# Side-chain recognition between a minibinder and a CENP-V/GFA protein

The target is a CENP-V/GFA domain-containing protein from Sphingomonadales, and the sequence shown may cover only one domain. Its site combines a largely hydrophobic helical face with neighbouring loops that carry nonpolar side chains and lysines. The binder is a 77-residue miniprotein that meets this site with its second and third helices.

Target sequence: MTSDLSFACDCGTVTGTMRVTSGEGDHVVCHCTDCQDLTHHLGHAERLLDAHGGTALYQTRCARMRLDTGRDRLACLHLTDAPTLRWYAACCRTPLFNTFKNGKLPFITILTATCDPARREQVFGPPRGHLFTQDAIGDASQLPKMGTPTLMRRFFVRAIKDIVSGDRRKAALFDATTLEPIATPHRLTGEERAALEGRRTKAGPDPT

Starting binder: MTAEEFLRNPNVREFLRDMLIFDYILREVAGLSEEDVREIMDDTLLMFFRLEFGPQPPENFREFRDLFYRLRDIVFG

Structure prediction before any mutation:
């Protein structure tokens, strides 16, 4: 079963389509501090984080996303020294995608909250599980964890398909020849990161 | 953490086996350069390590990474 699911940034300038094929992706909820900090840095935490600080993501093969409008408004950043690129619409600071630092390791993750609200629940189905639950806000004891080796094996199979087929050169966010990102990444300064750490202490439930 | 402690973890054993296969496929089937394979492998090792163990002293990841490359040398040597 294959469905085309539209996505848009908050102001509607950046739009596109995610092709969702059964068995070719994983719907997960990530609670890591980097995902939480991203939403605070961009200004959308209240809307995008669930009650436990989770961000709902769909990870799939790298060429399943097509940009329709607003390509010149896409920006990306490195939140930490980790290799992950965080893609957002510069016009309204809506976070949209996560990728590797270049197209050599091909994959794409979309924030499901940016997808068509009428269809996304049916198309994505329930999350397979929760990641980084040790970073969750509040009582995380009931969050169903996901098996780490199974998740990584599914990720590897998708990446191998993209590399062997050449599909990594068809990914919308990277140059087909150099595999470099189509926008120049900004890396957060130490001061910007320190502000995020201070905000987490003030914004969350009481630390134990 | 020592290599022995890592290898007692069944998730680690399963993952490292899969990584050896992934490394072989990238190098021998897809024909990627040693530089590209190393970059991909180092970052995927880190992704798994963070998922499985959460925050750790930096030396624990270095030991984990070194364990993988020692195993690769043994298997493909």
């Amino acid at each position: 079963m294959t469905s085309d699911l539209s996505f848009a940034c908050d102001c509607g300038t950046v739009t596109g389509t995610m092709r969702v094929t059964s068995g070719e992706g994983d719907h997960v909820v990530c609670h890591c501090t980097d995902c939480q900090d991203l939403t605070h840095h961009l200004g959308h935490a209240e809307r995008l984080l669930d009650a436990h600080g989770g961000t709902a993501l769909y990870q799939t093969r790298c060429a399943r996303m097509r940009l329709d409008t607003g390509r010149d408004r896409l920006a990306c950043l490195h939140l930490t020294d980790a290799p992950t690129l965080r893609w957002y619409a510069a016009c309204c600071r809506t976070p949209l995608f996560n990728t590797f630092k270049n197209g050599k390791l091909p994959f794409i993750t979309i924030l499901t909250a940016t997808c068509d609200p009428a269809r996304r629940e049916q198309v994505f189905g329930p999350p397979r599980g929760h990641l980084f639950t040790q970073d969750a806000i509040g009582d995380a004891s009931q969050l169903p964890k996901m098996g780490t080796p199974t998740l990584m094996r599914r990720f590897f199979v998708r990446a191998i398909k993209d590399i062997v087929s050449g599909d990594r050169r068809k990914a919308a966010l990277f140059d087909a020849t150099t595999l470099e990102p189509i926008a120049t990444p900004h890396r957060l300064t130490g001061e910007e990161r320190a502000a995020l750490e201070g905000r987490r202490t003030k914004a969350g439930p009481d630390p134990t | 953490m020592t290599a022995e402690e890592f290898l007692r973890n069944p998730n680690v054993r399963e993952f490292l086996r899969d990584m050896l296969i992934f490394d072989y496929i990238l190098r021998e089937v897809a024909g990627l350069s040693e530089e590209d394979v190393r970059e991909i492998m180092d970052d995927t090792l880190l992704m798994f390590f963070r998922l499985e163990f959460g925050p750790q002293p930096p030396e624990n990841f270095r030991e984990f990474r070194d364990l993988f490359y020692r195993l690769r040398d043994i298997v493909f040597g």

All structures and binding outcomes here are computational predictions, and none has been measured.

In the starting model, binder helix 2 lies along target P149, M152, R153, F156 and I160. Binder helix 3 runs from the target loop bearing K101, K104 and L105 toward target F132 and T148. Each mutant is made from, and compared with, the current lead, initially the starting binder.

## 1. Positions 18, 22 and 50

The first mutant combines D to E at position 18, F to L at position 22 and R to F at position 50. The modelled interface is essentially unchanged, and the starting binder remains the current lead.

On helix 2, the longer E18 preserves the salt bridge to target R153, while L22 keeps target I160 but gives up F156. On helix 3, F50 only grazes target F132, against which the arginine rests. New contacts elsewhere, including binder L26 with target I163, may offset these losses.

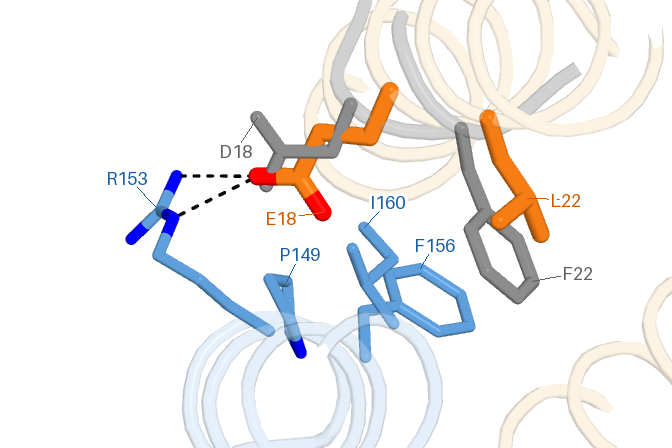
D to E at position 18 and F to L at position 22 near target R153, F156 and I160, with old side chains gray, new ones orange and target residues blue. These views use one predicted model apiece and draw its polar contacts as dashes; the text follows the consensus of the predictions, so the two can differ.

## 2. Positions 14 and 40

With E to L at position 14 and I to E at position 40, the modelled interface deteriorates.

Binder E14, on helix 2, touches target P149 and pairs with R153, whereas leucine finds no lasting partner. On helix 3, I40 lies against target K104 and L105, but glutamate retains only L105, and the binder settles differently. Either the lost salt bridge or a charge beside a hydrophobic residue could be responsible.

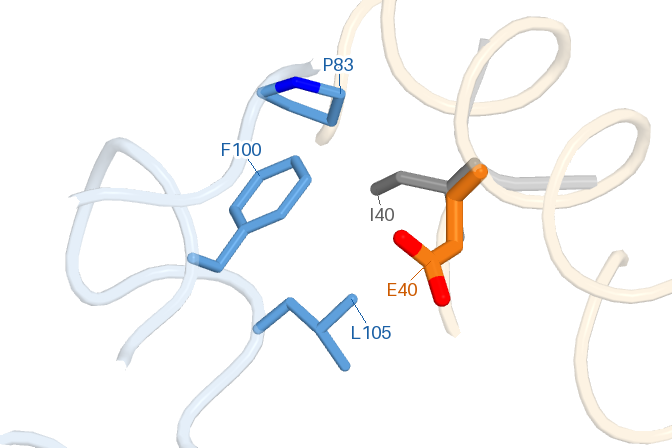
I to E at position 40 near target P83, F100 and L105, with the old binder superimposed on the new pose.

## 3. Position 36

The single mutation D to K at position 36 makes the modelled interface deteriorate sharply.

In the current lead, this helix 3 aspartate forms a salt bridge with target K104. The mutant cannot be placed reliably on the target, so its contacts are unknown. A reasonable inference is that lysine turns an attraction into a repulsion.

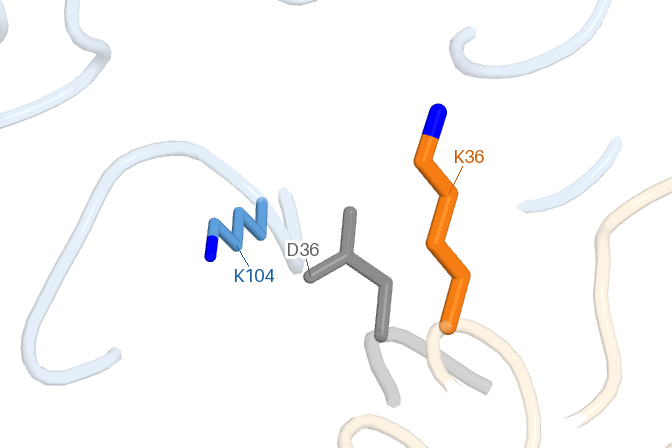
D to K at position 36, shown with target K104.

## 4. Positions 22 and 32

This mutant pairs F to K at position 22 with L to F at position 32, and the modelled interface deteriorates severely.

Binder F22 spans target F156 and I160, but lysine reaches only F156. In the binder loop, F32 engages target K104 and I163, where leucine merely skirts I163 and R168. Binder T44 also loses target F156. Placing a charge on a nonpolar face is the likelier cost, although the mutations are not separated.

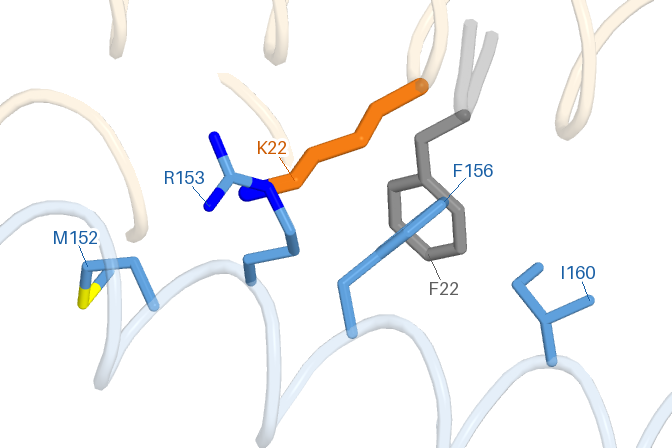
F to K at position 22 beside target M152, R153, F156 and I160.

## 5. Position 22

Changing F to V at position 22 leaves the modelled interface about the same, and the mutation is not kept.

Valine holds target F156 and loses I160, while binder I40 and F48 gain target F100 and P149, respectively. An aromatic ring thus appears dispensable. Since lysine loses the same contact, this suggests that nonpolar character matters more than reach.

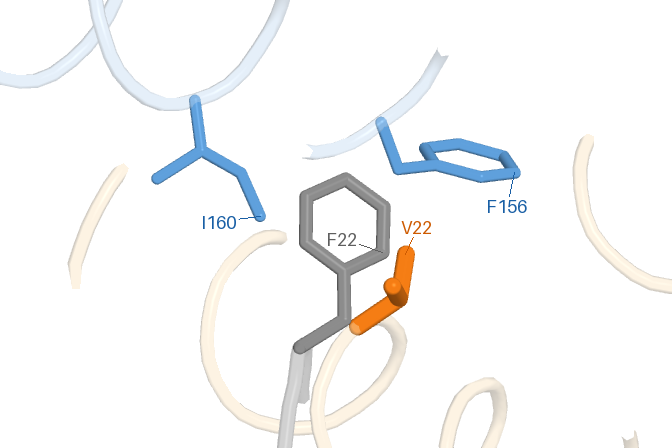
F to V at position 22 beside target F156 and I160.

## 6. Positions 26, 32 and 43

Here the mutations are L to M at position 26, L to W at position 32 and D to Q at position 43. Together they cause the modelled interface to deteriorate.

Binder residue 26, on helix 2, trades a marginal contact with target I163 for one with F156. W32 lies more fully against target I163 and R168, and Q43 on helix 3 keeps the aspartate's target partners, P83 and F100. Binder I25 loses target I160, but the contacts identify no clear culprit.

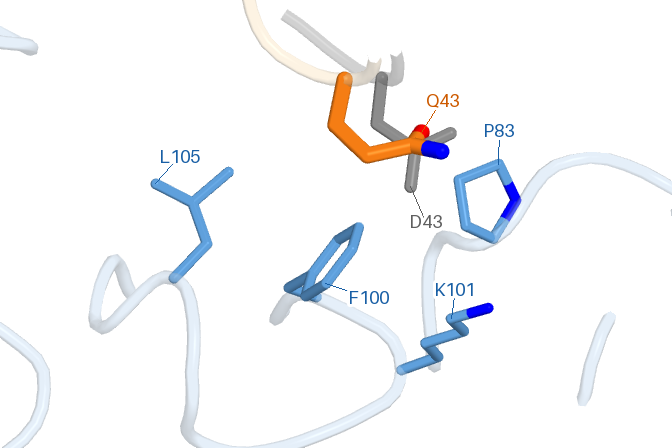
D to Q at position 43 among target P83, F100, K101 and L105.

## 7. Positions 36 and 54

When D to W at position 36 accompanies G to N at position 54, the modelled interface deteriorates.

Tryptophan still leans on target K104 but cannot form the salt bridge. Binder loop residue 54 stays at the fringe of target Q134 in either form. Read alongside mutant 3, this points to the negative charge as the useful feature of D36.

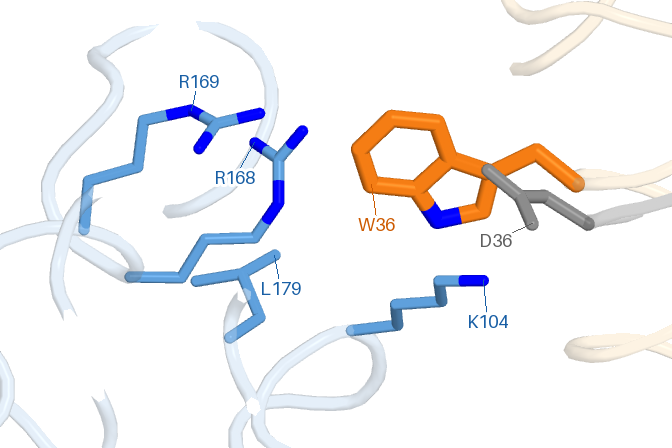
D to W at position 36 with target K104, R168, R169 and L179.

## 8. Position 44

With T to S at position 44, the modelled interface improves, and this mutant becomes the current lead.

Both side chains contact target F156 from helix 3. Serine keeps the hydroxyl but lacks threonine's methyl group, and binder L26 now meets target I163. Removing the branch may let the helices settle more comfortably against the target, although the local contact does not reveal a cause.

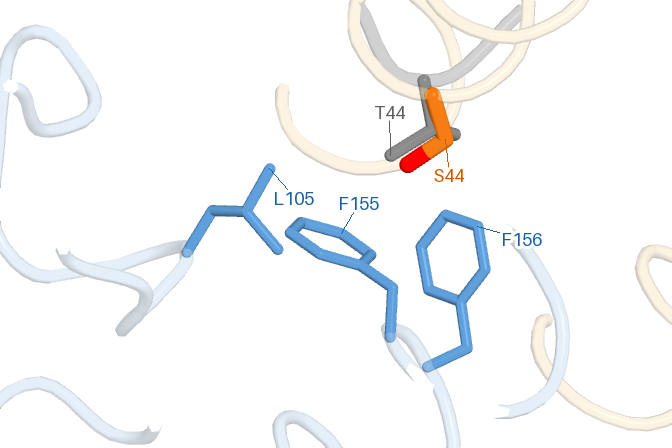
T to S at position 44 near target L105, F155 and F156.

## 9. Positions 32, 43 and 48

Combining L to A at position 32, D to A at position 43 and F to W at position 48 has little net effect on the modelled interface. The current lead stands.

A32 relinquishes target I163, and A43 keeps target F100 but not L105. On helix 3, W48 preserves the contacts with target T148 and M152 and adds a hydrogen bond to T148. The mutations may be individually harmless, or their effects may cancel.

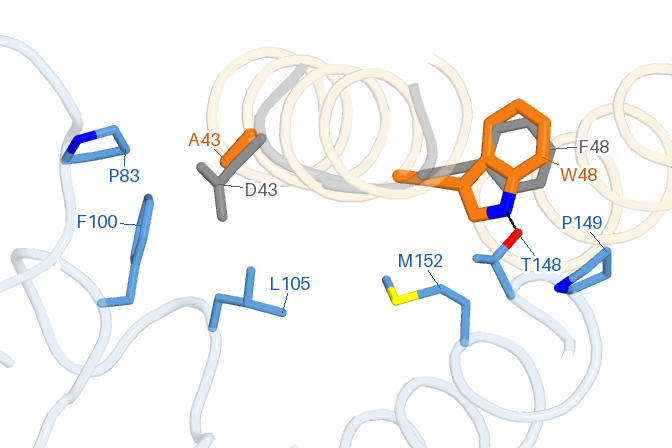
F to W at position 48 and D to A at position 43, with target F100, L105, T148 and M152.

## 10. Position 40

After the mutation I to D at position 40, the modelled interface deteriorates markedly.

Isoleucine contacts target K104 and L105, whereas aspartate sits against F100 and L105. Binder D36 also stops resting against target K104, and binder L26 loses target I163. A carboxylate is costly to strip of water, and these nonpolar neighbours probably offer little in return.

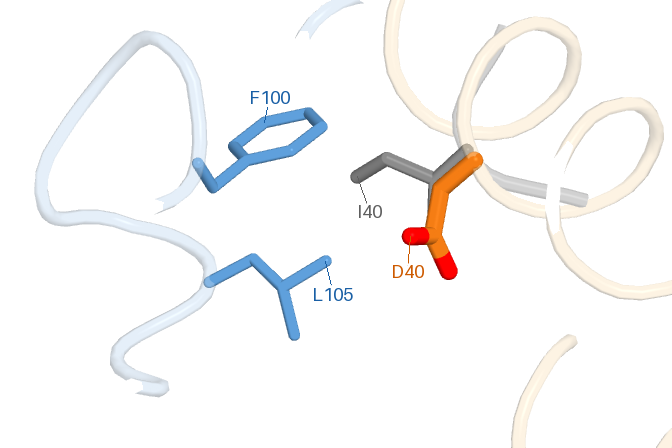
I to D at position 40 beside target F100 and L105, with the old binder overlaid on the new pose.

## 11. Positions 22, 25 and 54

This mutant carries F to Q at position 22, I to F at position 25 and G to T at position 54. The modelled interface deteriorates greatly.

Q22 retains target F156 without I160, F25 on helix 2 touches I160 as isoleucine does, and T54 loses the faint contact with target Q134. Binder M19 and L26 also lose their hydrophobic partners. As in mutant 4, polarity at position 22 is a plausible but unisolated cause.

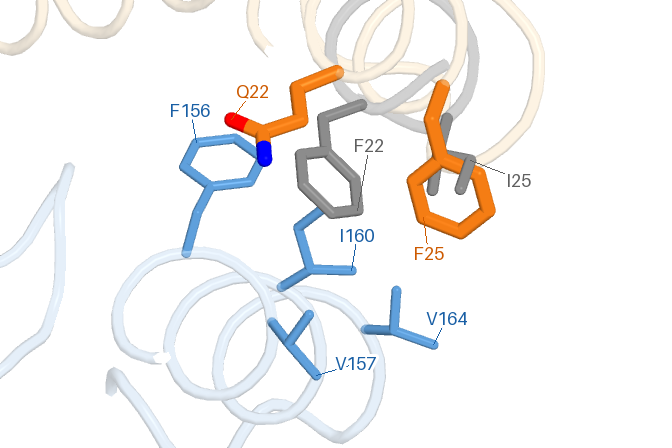
F to Q at position 22 and I to F at position 25, with target F156, V157, I160 and V164.

## 12. Positions 39 and 40

With E to D at position 39 and I to Y at position 40, the modelled interface holds roughly level. Neither mutation is carried forward.

The binder repositions. On helix 3, the shorter D39 keeps the salt bridge to target K101 but loses that to K104 and the hydrogen bond to N102. Y40 leaves target K104 and spreads across F100, L105 and F155. Its broad ring may compensate for the lost polar interactions.

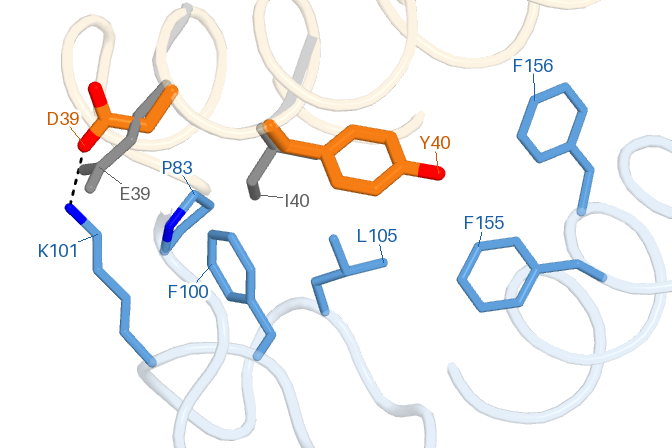
I to Y at position 40 and E to D at position 39 near target F100, K101, L105 and F155, with the old binder superimposed on the new pose.

## 13. Positions 11, 19 and 32

The mutations are N to D at position 11, M to L at position 19 and L to V at position 32. The modelled interface improves, and all three join S44 in the current lead.

On helix 2, residues 11 and 19 keep their respective target partners, P149 and F156. The smaller V32 draws back from target I163, only brushing it and R168. Binder D18 gains target F156, and F22 gains target L105 and A159, while helix 3 sheds some contacts. Helix 2 may be better seated, but no single mutation can take the credit.

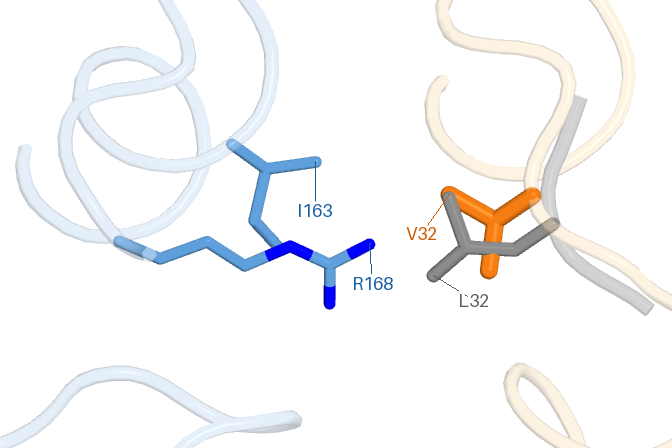
L to V at position 32 near target I163 and R168.

## 14. Position 48

On changing F to T at position 48, the modelled interface deteriorates.

The phenyl ring rests against target T148 and M152, whereas threonine scarcely reaches M152 and F156. Several helix 2 contacts also rearrange. Given that tryptophan is tolerated in mutant 9, this position seems to need a large side chain to span the gap.

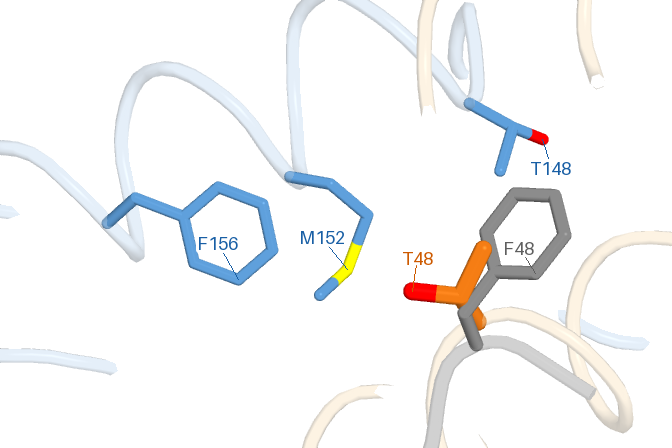
F to T at position 48 with target T148, M152 and F156.

## 15. Positions 19 and 47

Introducing L to R at position 19 and M to W at position 47 makes the modelled interface deteriorate steeply.

R19 still meets target F156 but brings a charge to a hydrophobic patch. On helix 3, flexible M47 fits against target F100, F107 and M152, while the rigid tryptophan only skims M152. Binder F15 and D18 both lose target F156. Either mutation could account for the decline.

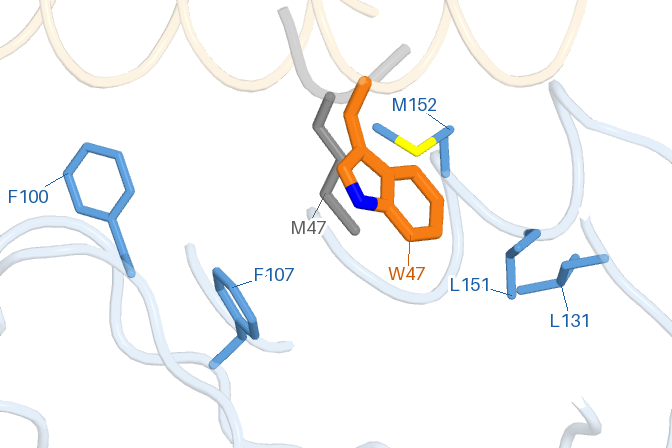
M to W at position 47 among target F100, F107, L131, L151 and M152.

## 16. Position 40

The sole mutation is I to V at position 40, and the modelled interface deteriorates sharply.

Valine keeps target L105 but loses K104, and binder M47 loses target F107. The effect is large for the removal of one carbon. Because the tolerated tyrosine also lacks the K104 contact, the likely requirement is sufficient nonpolar bulk around target L105.

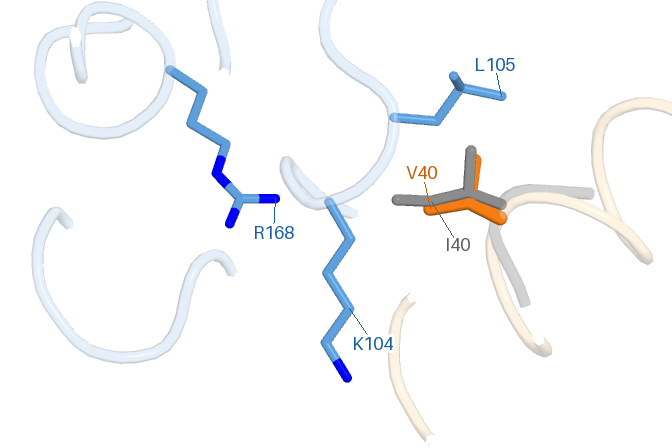
I to V at position 40 with target K104, L105 and R168.

## 17. Positions 30, 44 and 47

With A to L at position 30, S to T at position 44 and M to F at position 47, the modelled interface deteriorates.

On helix 2, L30 engages target I160, I163 and V164, a patch that alanine hardly reaches. T44 keeps target F156, and F47 keeps target F100 while exchanging F107 and M152 for F132. Binder D11 and E14, however, lose target P149. Restoring threonine probably contributes, given mutant 8, but the other mutations may too.

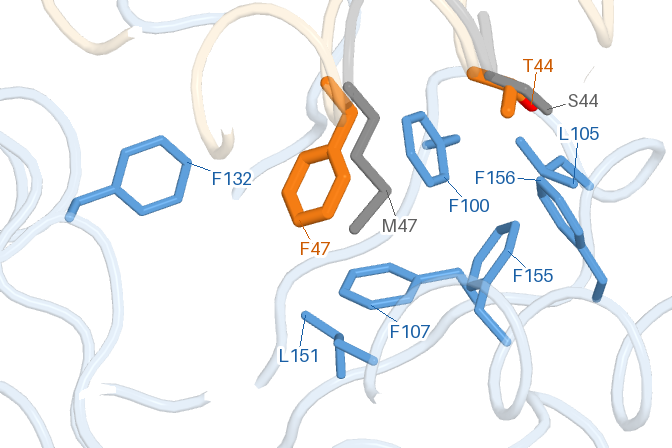
M to F at position 47 and S to T at position 44, with target F100, F107, F132 and F156.

## 18. Positions 11 and 19

This mutant combines D to N at position 11 with L to A at position 19. The modelled interface improves, making it the current lead.

N11, the starting residue, still touches target P149, and alanine still reaches target F156. Binder M47 gains target F155 and L51 gains target L151, while F22 loses target L105. Less bulk beside F156 may ease the fit, as proposed for S44, although alanine is not tested alone.

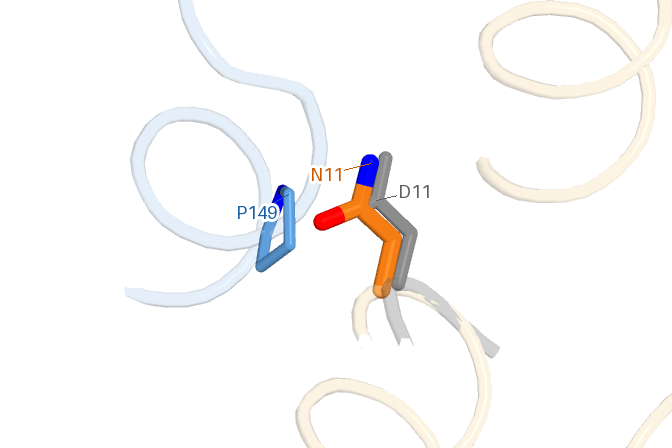
D to N at position 11 beside target P149.

## What the target asks of a binder

Mutant 18 is the best design overall, with a confidently predicted interface that is greatly improved over the start. Its net mutations are M to A at position 19, L to V at position 32 and T to S at position 44.

Final binder: MTAEEFLRNPNVREFLRDALIFDYILREVAGVSEEDVREIMDDSLLMFFRLEFGPQPPENFREFRDLFYRLRDIVFG

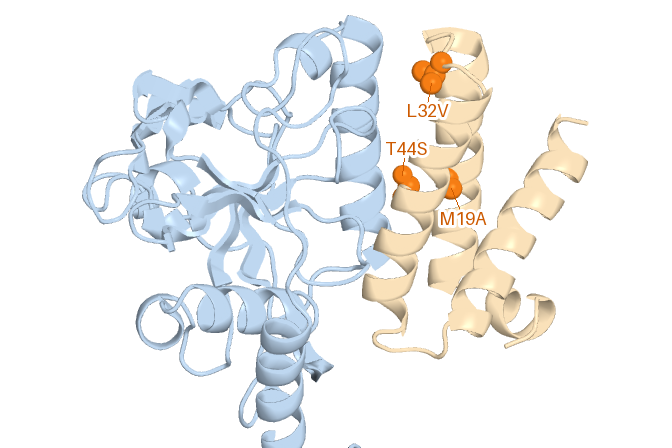
The final complex, with the target pale blue, the binder pale orange and side chains that differ from the start as orange spheres.

The predictions favor a hydrophobic centre with carefully sized side chains. Binder F15, F22, I25 and L26 cover the target helix from M152 to I163, and position 22 accepts smaller nonpolar residues. Position 40 calls for isoleucine or perhaps a larger ring, and position 48 for a large aromatic. Methionine is the best-supported choice at position 47. Small residues suit the approach to target F156, clearly so for serine at 44 and more tentatively for alanine at 19.

Around this centre, the models favor acidic residues facing the target's positive charges: binder E14 and D18 opposite R153, and binder D36 and E39 opposite the loop bearing K101 and K104. They argue most directly against lysine at 36, aspartate or valine at 40, and threonine at 48. On the weaker evidence of combined mutations, they also discourage polar residues at 22, arginine at 19 and aromatic rings at 47.